# Editing a minibinder against a bacterial DUF433 protein

The binder covers a largely helical surface on a bacterial DUF433 domain-containing protein, where methionine, tyrosine and isoleucine side chains lie among serines and charged residues.

Target sequence: MTLSTTIYPYITANKTILGGVPIIEGTRISVRAIAGYYQMGMSVDEILAILSHLRPSQVLSALAYYFDHQQKIDQDLANASDAEFWKSQVLIYP

Starting binder, 71 residues: SEEALLAELRRSLAQAIEESRGDPRVFKRKFIRIMRRYSDAAIAAGYSVDRGALVIMQYVNLFEARRRAAQ

Structure prediction before any mutation:
Amino acid sequence: MTLSTTIYPYITANKTILGGVPIIEGTRISVRAIAGYYQMGMSVDEILAILSHLRPSQVLSALAYYFDHQQKIDQDLANASDAEFWKSQVLIYP
Amino acid sequence: SEEALLAELRRSLAQAIEESRGDPRVFKRKFIRIMRRYSDAAIAAGYSVDRGALVIMQYVNLFEARRRAAQ
């Protein structure tokens, strides 16, 4: 039995935004985008420098969500990266 | 358009790789500024920043691959 009660301030999902992936409430900024920056070795301050409208608490909440859902979000990020790569390769095939 | 923003992002990141001359601190300073500019434009236009995050990851990997090849 798994009962998951997730309490992450500022984190929500809206089916009309990126197909319902976890986002920072009131934005179109996904948890997986924050996770991607983190995986590249960026600090919270550096992430805020790129996403200047966010507060530290929003970034930290997104990272907390990511750490609790790492496998799923890592897979989502990998799938999205493959799709973006293939879009860049479309012009190769006549 | 979103494709136009992403094309400019790619061009800017490619230039940053060349200008950094293999120095990871210089590259990081440059890509933070480039990504800030991209993110502001994307948010103002109503786009998600997800695709830009993927693009920067591609270029970070390219930069690191070039550094390893040059050692």

Nothing here is measured; structures and outcomes alike are predictions. Each step modifies the reference, the best design so far. Residues belong to the binder unless assigned to the target.

## Arg36 to Leu, Val60 to Ile

Which way would you predict these edits shift affinity? Downward; it likely drops sharply. Originally, Arg36 in helix 2 rests against target Ile50 and hydrogen-bonds to target Ser52, while Val60 in helix 3 touches target Met40. The variant cannot be placed reliably, perhaps because leucine cannot supply that hydrogen bond.

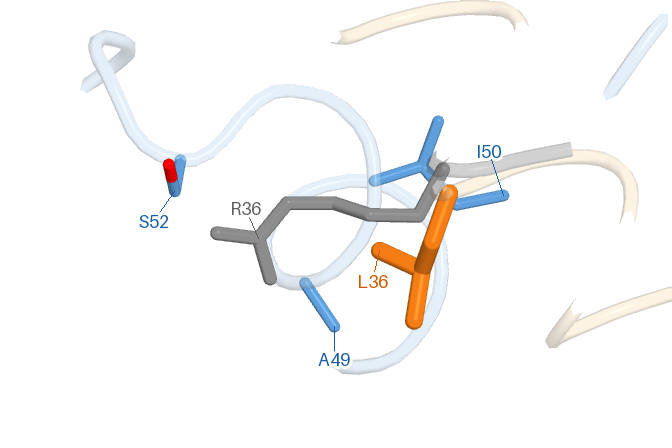
Arg36 to Leu, old side chain gray and new orange, with target Ala49, Ile50 and Ser52 in blue. Here and below, any dashes link polar atoms that lie close in one sampled model; the text follows the consensus of the predictions, so the two can differ.

## Tyr47 to Gln, Val60 to Phe

Where does affinity move with this pair? Upward, by prediction, making this the reference. Loop position 47 only grazes target Arg28 either way. Phe60 keeps valine's contact with target Met40, which Phe31 now joins. Ser48 also meets target Arg28, and Gln58 hydrogen-bonds to the backbone of target Ser81. Aromatic rings suit methionine, a plausible source of the gain, though neither edit is isolated.

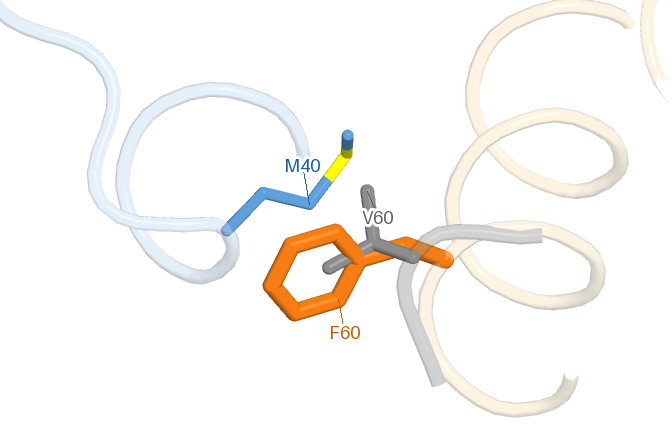
Val60 to Phe beside target Met40.

## Gln58 to His, Phe60 to Met

Is this variant going to bind worse? Yes, it is expected to. In helix 3, His58 adds a hydrogen bond to target Ser81 but gives up glutamine's packing against target Glu84. Met60 still touches target Met40, while Phe31 no longer does, suggesting a looser hydrophobic cluster.

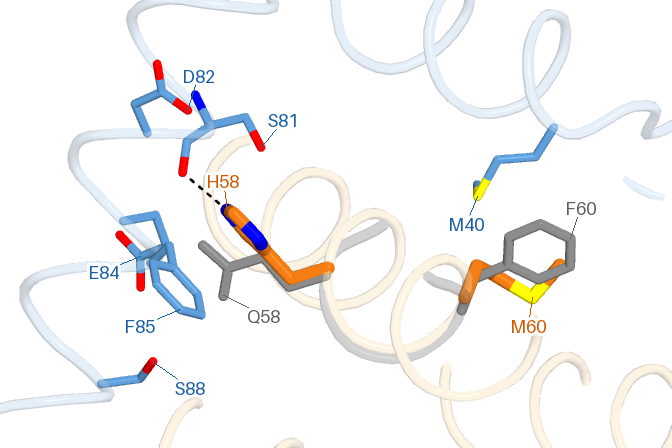
Gln58 to His and Phe60 to Met with target Met40, Ser81, Glu84 and Phe85.

## Ser39 to Val, Val49 to Leu

Before these go on the order sheet, do they hurt binding? Yes, predicted binding suffers badly. Ser39 in helix 2 skims target Tyr37, Ile50 and Leu51; Val49 in helix 3 skims target Arg28 and Ala33. No dependable complex emerges afterward, possibly because larger side chains lack room.

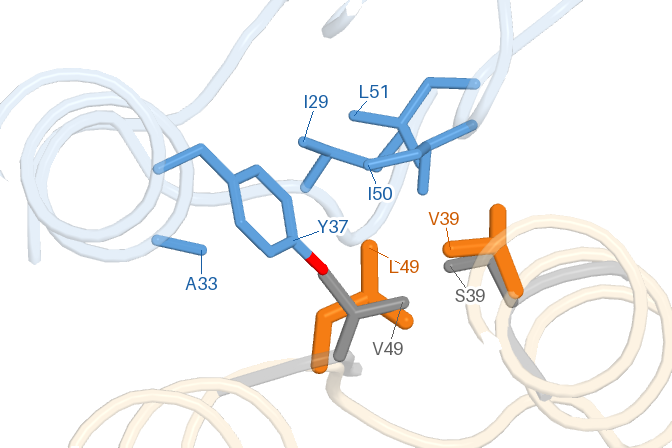
Ser39 to Val and Val49 to Leu, overlaid on the reference pose, with target Ile29, Ala33, Tyr37 and Leu51.

## Glu3 to Pro, Asp50 to Glu

What is the impact on binding strength? It is computed to decrease. Asp50 in helix 3 hydrogen-bonds to target Ser30, forms a salt bridge with target Arg32 and touches target Leu18. The longer glutamate keeps only the polar links. Position 3 makes no lasting target contact, but proline might disturb helix 1.

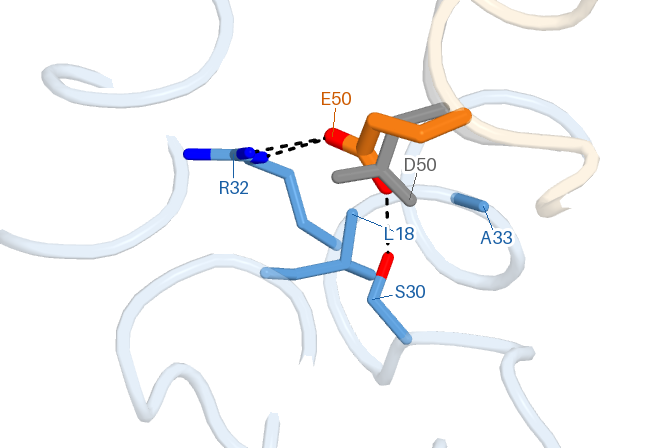
Asp50 to Glu with target Leu18, Ser30 and Arg32.

## Arg51 to Leu, Phe60 to Tyr

Does this variant outperform the reference? No, it is predicted to underperform. Leu51 in helix 3 removes a positive charge near target Lys87 but trades a salt bridge with target Glu84 for simple packing, and Arg10 loses its bridge there too. Tyr60 stays against target Met40. The lost charge pairs or the added hydroxyl could be responsible.

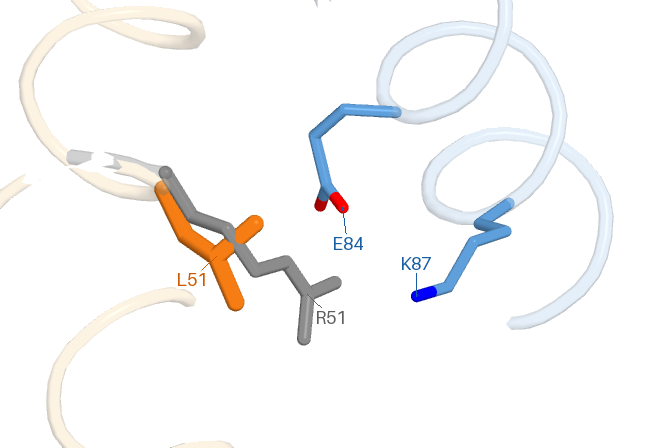
Arg51 to Leu with target Glu84 and Lys87.

## Arg36 to Leu, Ser39 to Val

How would you expect affinity to shift? It likely falls steeply, and the binding geometry becomes uncertain. Leucine cannot reproduce Arg36's hydrogen bonds to target Ser52 and the backbone of target Ala49, while valine may crowd the lightly engaged position 39. Both edits appear in earlier large losses, but never alone.

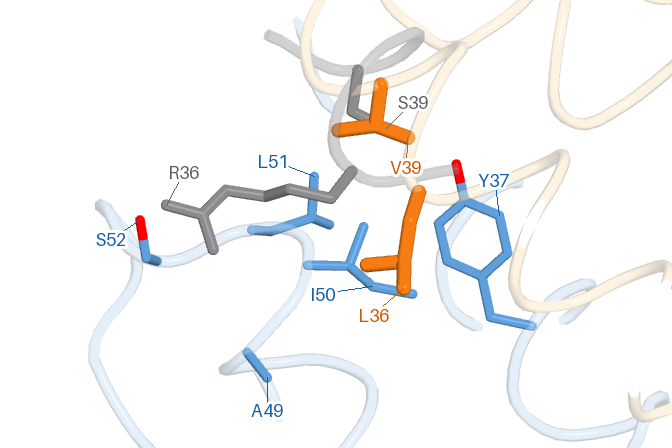
Arg36 to Leu and Ser39 to Val with target Tyr37, Ala49, Ile50 and Ser52.

## Ser39 to Trp, Met57 to Phe

Which direction does affinity take here? Far downward, as modelled. Trp39 reaches target Ile29 and Leu51, and position 57 in helix 3 exchanges target Met40 for target Gln39 and Leu77. However, Ile32, Arg36 and Ile43 lose their respective links to target Glu46, Ser52 and His53, suggesting that the bulk displaces helix 2.

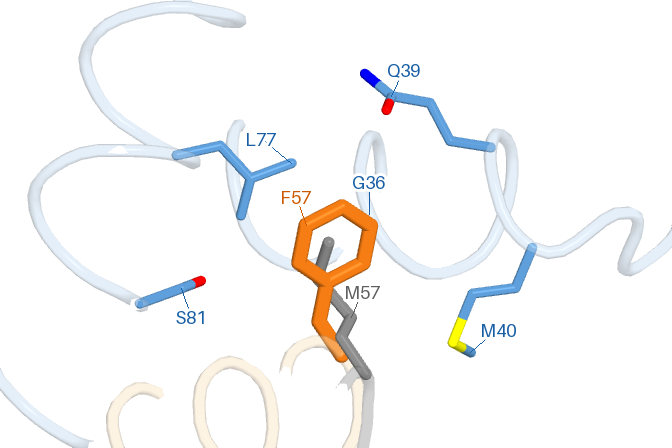
Met57 to Phe with target Gly36, Gln39, Met40 and Leu77.

## Phe31 to Tyr, Asp50 to Leu

Will this variant bind more weakly? Yes, much more weakly by prediction. Tyr31 in helix 2 preserves contact with target Met40 and Met42. Leu50 lies against target Arg32 and Ala33 without aspartate's salt bridge or hydrogen bond, probably the greater cost.

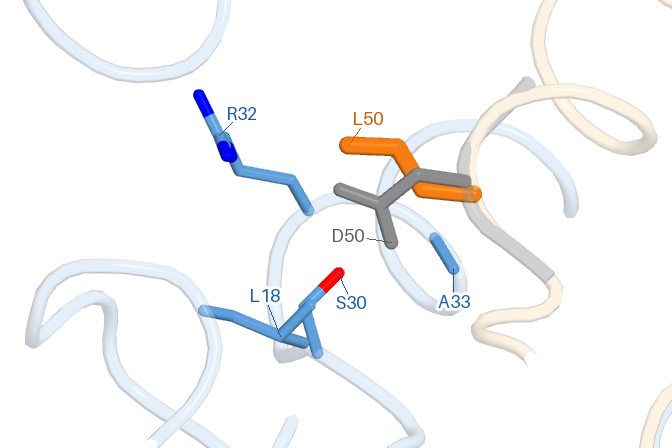
Asp50 to Leu with target Ser30, Arg32 and Ala33.

## Glu3 to Tyr, Leu54 to Val

Would ordering this pair mean sacrificing binding? Yes, computed binding suffers. Val54 in helix 3 touches target Ala80, Ser81 and Glu84 just as leucine does, position 3 stays uninvolved, and Tyr59 gains contact with target Ile92. These contacts do not explain the decline.

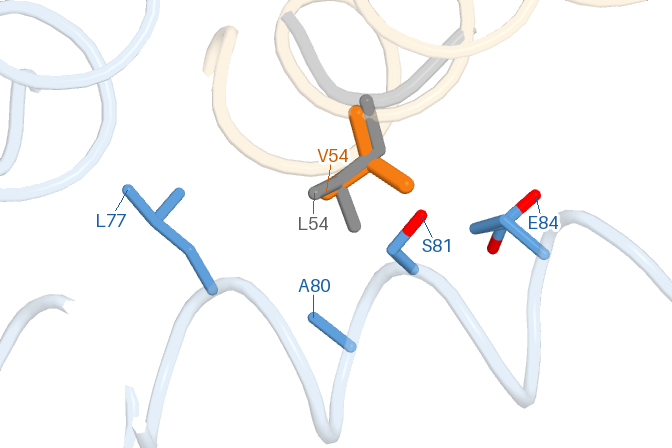
Leu54 to Val with target Ala80, Ser81 and Glu84.

## Glu3 to Asp, Asp40 to Leu

What happens to binding strength? The predicted strength decreases. Position 3 still has no stable target partner, and position 40 in helix 2 merely brushes target Ser52 before and after. The interface offers no clear cause.

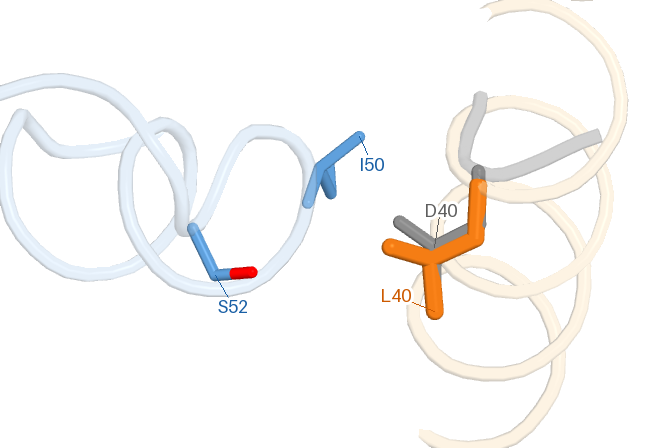
Asp40 to Leu with target Ile50 and Ser52.

## Ile32 to Ser, Leu54 to Val

Is it fair to say this variant beats the reference? No, modelled binding is on par, and the reference stays. Position 32 in helix 2 leaves target Glu46 and only grazes target Ile50, while Val54 retains leucine's partners. New packing between Met35 and target Met40 may compensate.

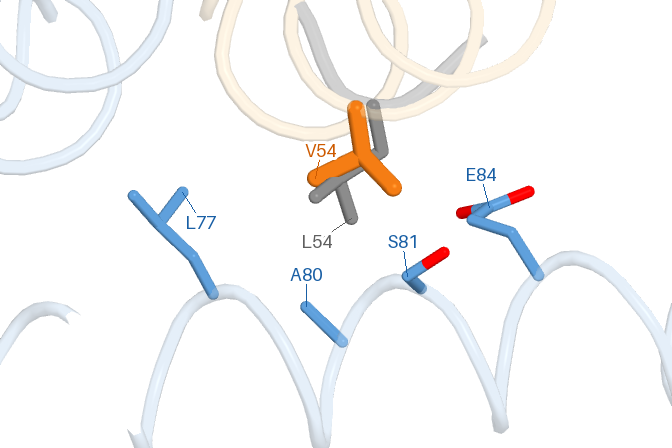
Leu54 to Val with target Leu77, Ala80, Ser81 and Glu84.

## Asp50 to Val, Tyr59 to Ile

Can you predict the shift in affinity? It likely drops a long way, with no trustworthy bound arrangement. Tyr59 in helix 3 has no persistent target contact to lose, so suspicion falls on removing Asp50's polar links to target Ser30 and Arg32.

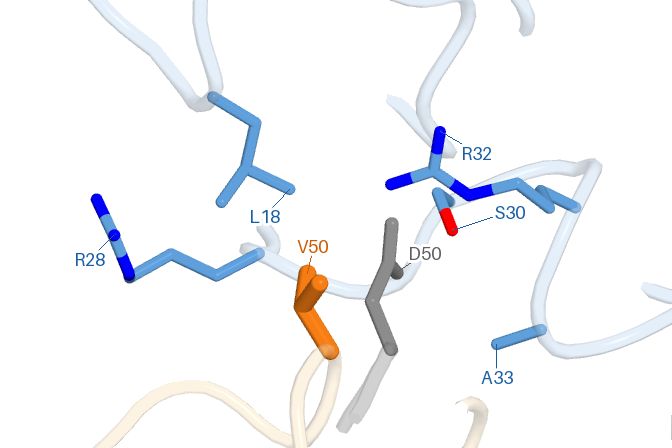
Asp50 to Val with target Leu18, Ser30 and Arg32.

## Ala53 to Met, Met57 to Gln

Which way does affinity move? Upward in the prediction, and this becomes the reference. In helix 3, Met53 keeps alanine's contacts with target Ala33 and Tyr37 and takes over target Gly36 from position 57, where glutamine still touches target Met40. Flexible methionine may fill the space over that glycine, outweighing contacts lost by Ser48 and Gln58, though either edit could contribute.

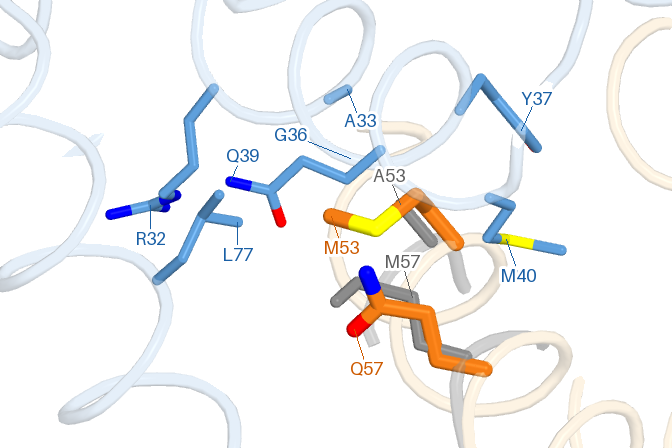
Ala53 to Met and Met57 to Gln with target Ala33, Gly36, Tyr37 and Met40.

## Ile56 to Gly, Glu64 to Leu

Is binding going to be worse? No, it is predicted to improve, and both helix 3 edits carry forward. Gly56 nearly gives up isoleucine's contact with target Met40, but Met53 now reaches that residue, and Lys28 and Phe60 meet target Met42. Removing bulk may let neighbours settle closer. Position 64 has no consistent target contact either way, although an indirect effect is possible.

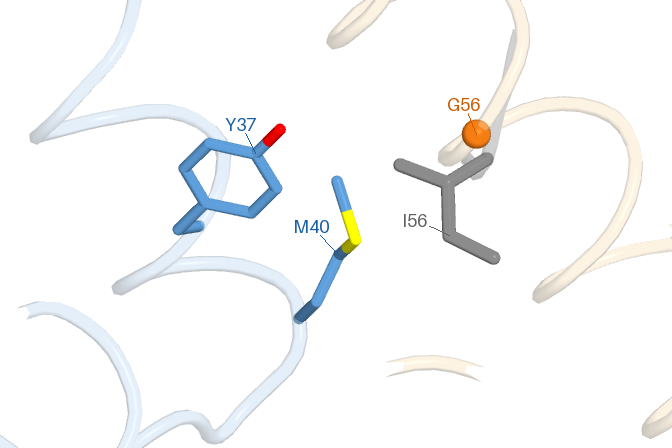
Ile56 to Gly with target Tyr37 and Met40.

## Ile32 to Met, Val55 to His

Before ordering these edits, should we expect harm to binding? No, they are computed to be essentially neutral, so the reference stands. Met32 keeps isoleucine's partners, target Met42, Glu46 and Ile50. In helix 3, His55 adds a hydrogen bond to valine's partner, target Glu84, and touches target Phe85. Arg10 and Leu54 lose their hold on that glutamate, perhaps cancelling the gains.

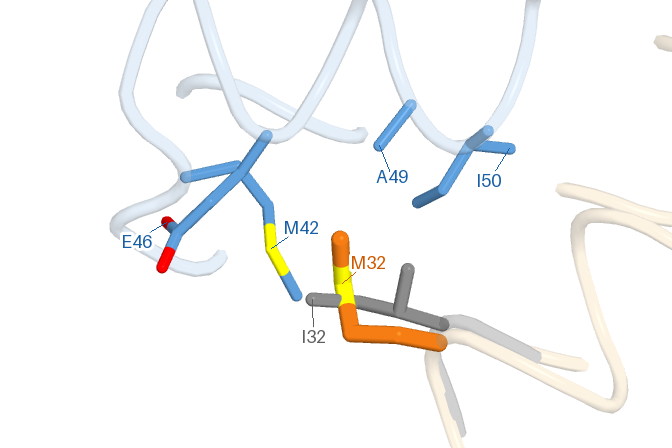
Ile32 to Met with target Met42, Glu46 and Ile50.

## What this target wants

The best design carries Tyr47 to Gln, Ala53 to Met, Ile56 to Gly, Met57 to Gln, Val60 to Phe and Glu64 to Leu. Its interface is confidently modelled, and its predicted binding is far better than the starting binder's.

Final sequence: SEEALLAELRRSLAQAIEESRGDPRVFKRKFIRIMRRYSDAAIAAGQSVDRGMLVGQQYFNLFLARRRAAQ

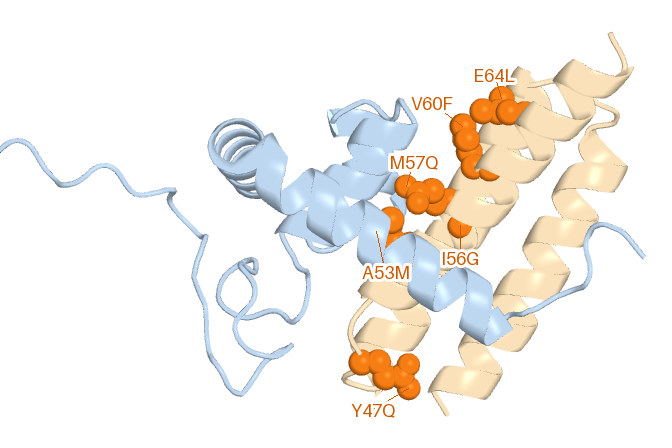
The final complex, target pale blue and binder pale orange, with side chains that differ from the start as orange spheres.

The predictions favor hydrophobic cover over target Tyr37, Met40, Met42 and Ile50, supplied by Phe31, Ile32, Met35, Met53 and Phe60, with small Gly56 and polar Gln57 alongside. Around this patch they favor polar anchors: Arg36 for target Ala49 and Ser52, the short acid Asp50 for target Ser30 and Arg32, Lys28 for target Glu46, and Arg10 and Arg51 for target Glu84.

They disfavor designs with hydrophobic replacements at positions 36, 50 or 51, larger side chains at 39, or methionine or tyrosine in place of Phe60. Because the edits come in pairs, each single-position preference remains an inference.